Scientist: The target is acyl carrier protein from Gemmatimonas sp., with this sequence: MSESTALQVRAVFTSVLGVPAEQLSDDASPDTIPSWDSLTHINLMLDIEGACGVQFEPDELMELRTVGAVVQRVVAARA

The starting minibinder is: MNLDELSFEELLEEVKILLRELKAEIANAESLTEDEREAYEFMVEIVARDFEEVERSGSDASKAREIIRVLRRLIEKLRAAA

Backbone model:
Amino acid sequence: MSESTALQVRAVFTSVLGVPAEQLSDDASPDTIPSWDSLTHINLMLDIEGACGVQFEPDELMELRTVGAVVQRVVAARA
Amino acid sequence: MNLDELSFEELLEEVKILLRELKAEIANAESLTEDEREAYEFMVEIVARDFEEVERSGSDASKAREIIRVLRRLIEKLRAAA
């Protein structure tokens, strides 16, 4: 379950950010990936909602700032 | 409407319309907590800043389309929560 979820979330990251999966460690963030700017972050979080069937609170959209944090939040939502 | 079919000027006008709409929705939403309202307002500031750069550029239709998509989805999200 959570491994499949992690792969699904990372697929959205690769699609939106235009980077290979190798750059998407759990610690990857807007600070480490140049294409991950503030506007793209909002778009990315909204795409994850649609792709994974989860609803983020508005404050969570801006507070989840690493690949790992987003994966864990989606895993928690599906549990 | 296919955003690829709009001229740059039409894209700028659509951004202005959607920004006005989103701000009004945030202001009128009775169900938002203070934290939720602050989050939406912060996102409006991000979008507005990027829009100013697009306006200054005179040519970045790709960014304008990205802004429009984000704005439409934020409005939809806000309305779904109401």

Colleague: The structures and binding outcomes here are all predictions, with no experimental measurements behind them.

Scientist: I claim the binder with I46→E and K77→Y beats the starting design. Agree or disagree?

Colleague: Disagree; it's predicted to bind worse. In helix 2, I46 rests on target S38 and I42, whereas glutamate only grazes S38. In helix 3, tyrosine adds packing on target L46 but trades K77's salt bridge with target E49 for a hydrogen bond.

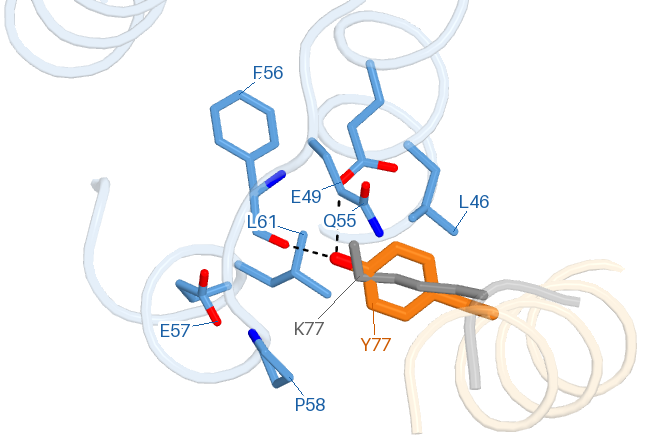
K77→Y near target L46, E49, F56 and L61, with the old side chain gray, the new orange and the target blue. Dashes in these pictures mark polar contacts in a single prediction; the text follows the consensus of the predictions, so the two can differ.

Scientist: Should I expect A39→H with E66→T to leave binding intact, or change it?

Colleague: Change it for the better, by prediction, making this the running best. Histidine in helix 2 keeps alanine's contacts with target P58 and D59, reaches M62 and hydrogen-bonds to E63. Threonine in helix 3 exchanges target L39 and T40 for N43. Either could be responsible.

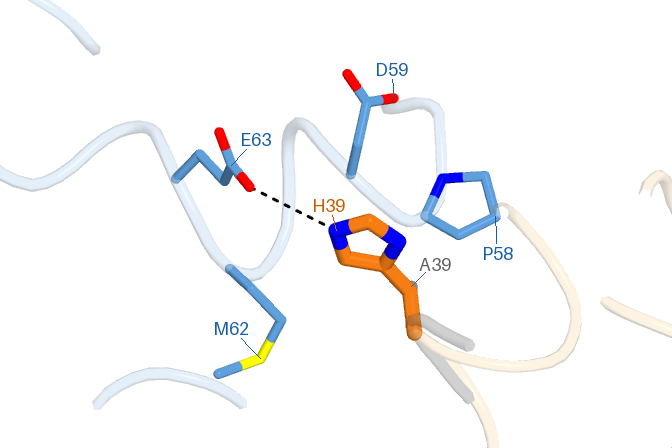
A39→H beside target P58, D59, M62 and E63.

Scientist: Y40→F plus L74→I: good idea or bad idea?

Colleague: Bad idea; predicted binding drops sharply. Phenylalanine in helix 2 still meets target P58, while helix 3's position 74 switches from target L46 to I42. The missing hydroxyl or altered branching may matter, but the contacts hardly explain so large a loss.

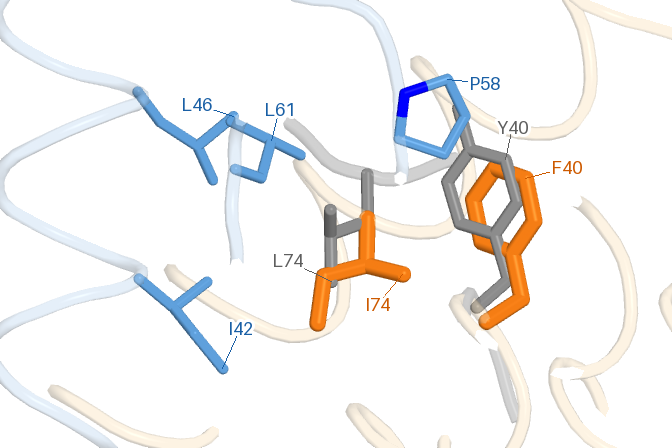
L74→I and Y40→F with target I42, L46, P58 and L61.

Scientist: Could H39→T with K63→R give a tighter hold?

Colleague: Yes, a tighter predicted hold, so this becomes the running best, retaining T66. Threonine keeps only histidine's contact with target P58. In helix 3, arginine touches target L39 as lysine does and restores the starting design's salt bridge to target D37. That plausibly helps, though neither mutation is isolated.

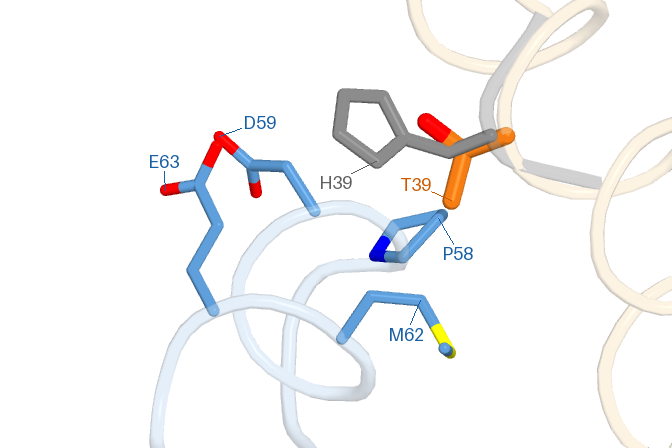
H39→T beside target P58, D59, M62 and E63.

Scientist: I claim D35→S with R49→D beats the running best. Agreed?

Colleague: No, it's computed to be about equal, so neither is kept. Both original helix 2 residues lack steady target contacts. Serine gains a hydrogen bond to target D59 without evident benefit, and aspartate makes no lasting contact.

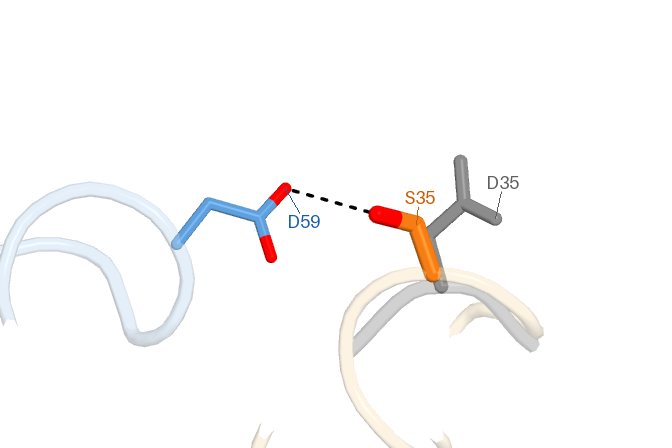
D35→S near target D59.

Scientist: Would E36→V with D50→L leave binding intact?

Colleague: It's predicted to change greatly for the worse. In helix 2, valine keeps target P58 and removes a like-charge pairing with target E57, while leucine touches target L39 as aspartate does. Binder L74 loses target I42, but the penalty remains largely unexplained.

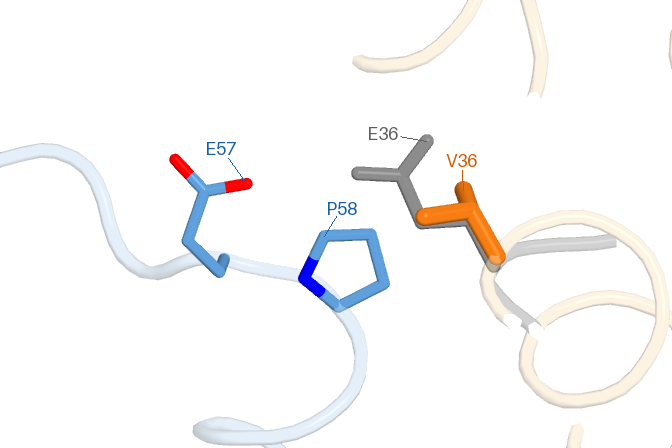
E36→V beside target E57 and P58.

Scientist: Is I46→M with R73→V a good idea?

Colleague: A bad one; modelled affinity plunges. Methionine keeps isoleucine's contacts and adds target M62. Valine in helix 3 still touches target L46 but cannot reproduce arginine's hydrogen bond to that backbone or its salt bridge with target D47.

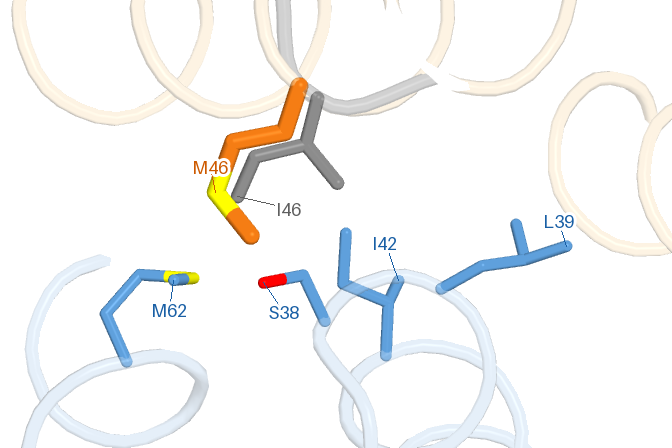
I46→M among target S38, L39, I42 and M62.

Scientist: Could Y40→W and D50→Y tighten the grip?

Colleague: No, the predicted grip is looser. Tryptophan stays on target P58, and tyrosine adds target D37 to its L39 contact. But binder M43 loses target L61 and binder V70 loses target I42, suggesting the bigger rings disturb the surrounding fit.

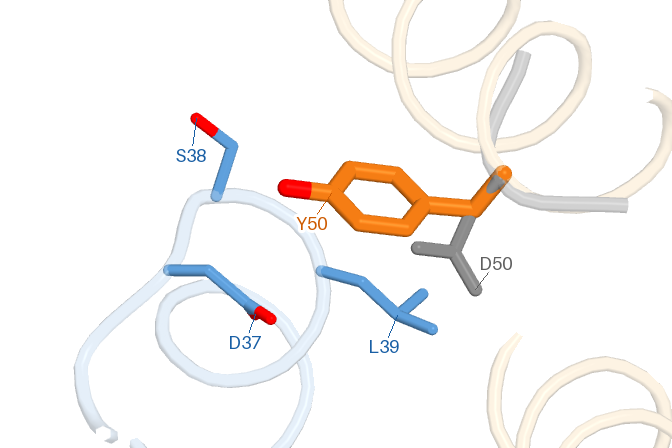
D50→Y near target D37, S38 and L39.

Scientist: My claim is that I46→K with D50→L improves on the running best.

Colleague: I disagree; it's predicted to bind far worse. Lysine leaves target S38 and I42 for M62, placing a charge near hydrophobic surface. Leucine keeps target L39, but it also appears in an earlier, much weaker mutant, so lysine can't take all the blame.

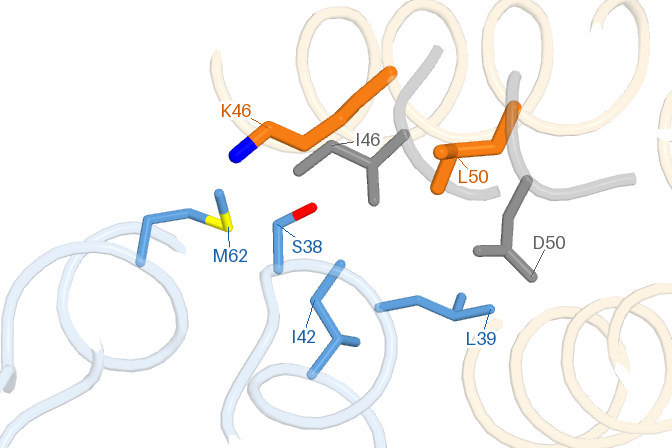
I46→K and D50→L with target S38, L39, I42 and M62.

Scientist: Should binding stay the same with R73→F and K77→I?

Colleague: Expect a large change for the worse. Phenylalanine lies against target L46 and E49 but forfeits the D47 salt bridge. Isoleucine loses lysine's links to target E49, L61 and the F56 backbone. This acidic edge seems to suit long, positive side chains.

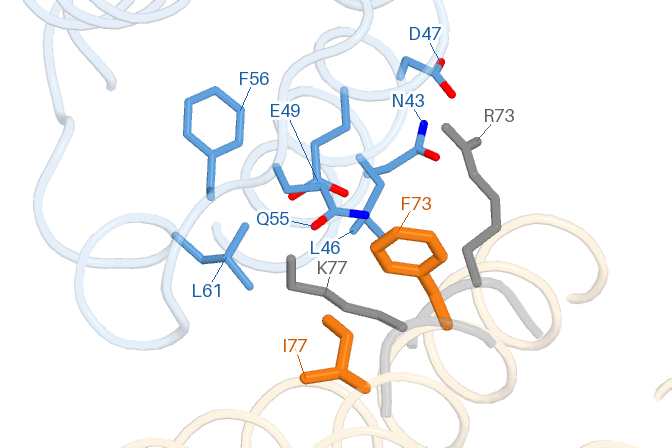
R73→F and K77→I near target L46, D47, E49, F56 and L61.

Scientist: F42→Y with R63→Y: good or bad for binding?

Colleague: Bad; computed affinity falls steeply. Y42 in helix 2 keeps target M62, and Y63 keeps target L39. The D37 salt bridge disappears, a likely cost, though the new hydroxyl at binder position 42 could also contribute.

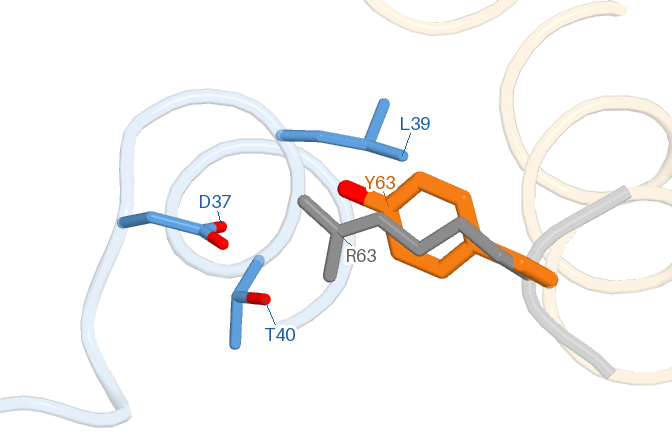
R63→Y beside target D37, L39 and T40.

Scientist: Might R63→D and R73→S hold the target more tightly?

Colleague: No, more loosely, in the model. The salt bridges to target D37 and D47 both vanish. Aspartate makes no steady contact, plausibly repelled by the acidic surface, and serine merely touches target L46.

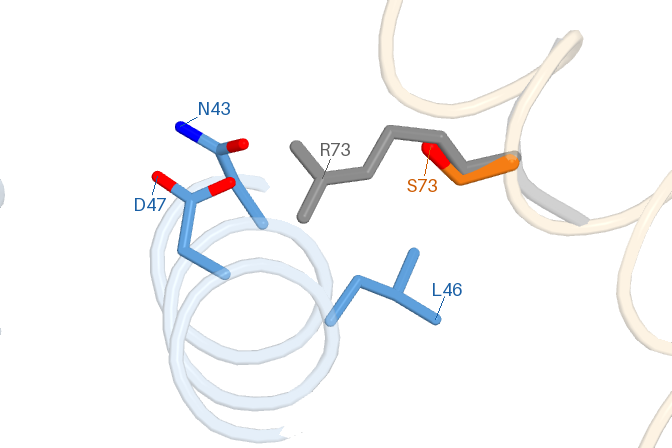
R73→S near target N43, L46 and D47.

Scientist: Agree or disagree: V47→A with R73→K is an improvement?

Colleague: Disagree; predicted binding is about equal, and the running best stands. Either residue at helix 2's position 47 only brushes target L39. Lysine drops arginine's backbone hydrogen bond but keeps the packing on target L46 and the D47 salt bridge, suggesting charge matters more than that hydrogen bond.

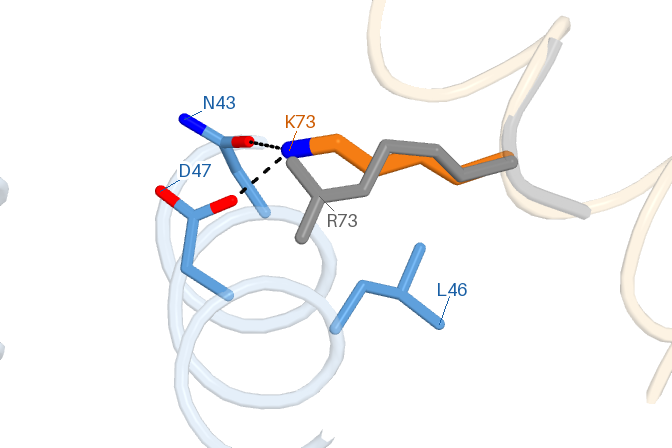
R73→K near target N43, L46 and D47.

Scientist: Will M43→H with I46→V preserve binding or alter it?

Colleague: It's predicted to get much worse. M43 in helix 2 spans target I42, L61 and M62; the stiffer, more polar histidine misses M62. The shorter valine keeps target S38 but loses I42. Together they probably underfill this hydrophobic patch.

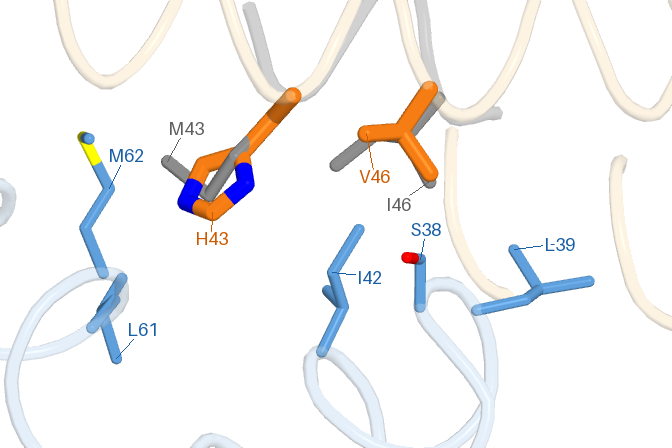
M43→H and I46→V among target S38, L39, I42, L61 and M62.

Scientist: How about E36→R with V47→T, good idea or bad?

Colleague: Bad, with a large predicted drop. Arginine leaves target E57 and P58 to touch Q55 and form a salt bridge with E49; threonine skims target L39 and I42. The binder shifts, pulling its T39 and Y40 off target P58 and its M43 off target M62, which may outweigh the new bridge.

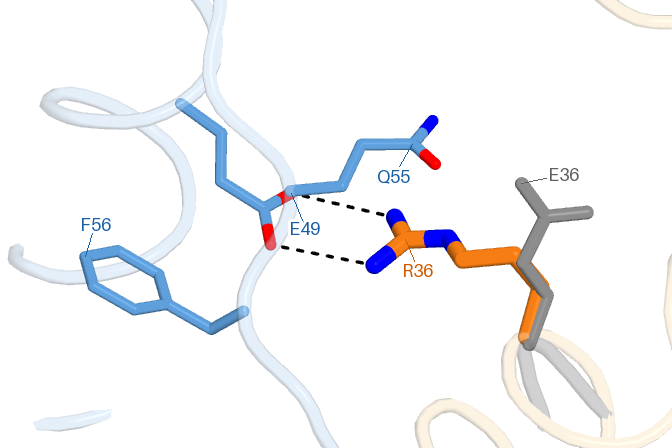
E36→R near target E49, Q55 and F56, with the old binder laid onto the new pose.

Scientist: Could E36→A with T66→E strengthen the hold?

Colleague: No, the computed hold weakens. Alanine keeps target P58 without the like charge near E57. Glutamate rests on target L39, where threonine only grazes L39 and N43. The contacts offer no clear cause, though restoring a negative charge near an acidic target might hurt.

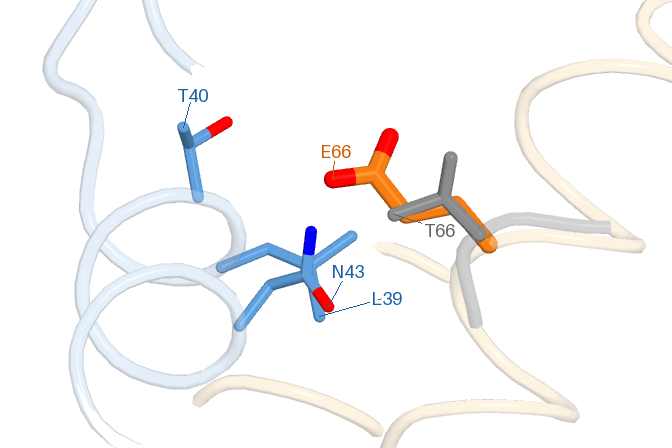
T66→E near target L39, T40 and N43.

Scientist: I say I46→T with R63→L binds better than the running best. Do you agree?

Colleague: No, it's predicted to bind far worse. Threonine keeps target S38 and I42 but is more polar. Leucine loses the D37 bridge and scarcely reaches target L39. Helix 3 packing also thins: binder I67 loses target L39, and binder V70 and L74 lose target I42.

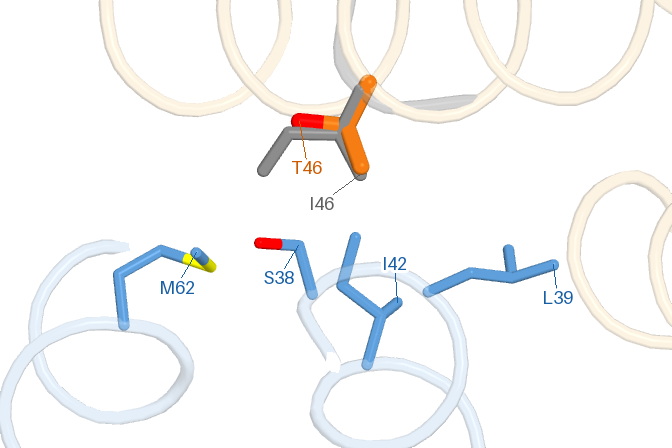
I46→T among target S38, L39, I42 and M62.

Scientist: Which design comes out best overall?

Colleague: The one carrying A39→T, K63→R and E66→T, predicted to bind far better than the start through a confidently modelled interface: MNLDELSFEELLEEVKILLRELKAEIANAESLTEDERETYEFMVEIVARDFEEVERSGSDASRARTIIRVLRRLIEKLRAAA

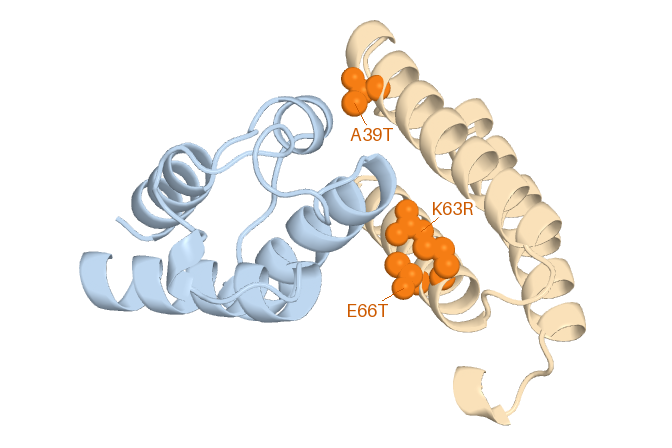
The final complex, with the target pale blue, the binder pale orange and side chains differing from the start as orange spheres.

Scientist: So what does this target want from a binder?

Colleague: The predictions favor a hydrophobic center edged with positive charge, though paired mutations leave individual roles as inferences. Binder F42, M43, I46, I67, V70 and L74 cover target L39, I42, L46, L61 and M62, while binder T39 and Y40 sit on target P58. Around them, binder R63 pairs with target D37, arginine or lysine at 73 with D47, and K77 with E49. Threonine at 66 accompanies both gains, and binder positions 35 and 49 look tolerant.

The predictions argue against removing those positive charges, putting bulky or greasy residues at binder position 50, or replacing I46, since every mutant doing so fares worse. The same goes for replacing binder E36, despite its like-charged neighbor on the target.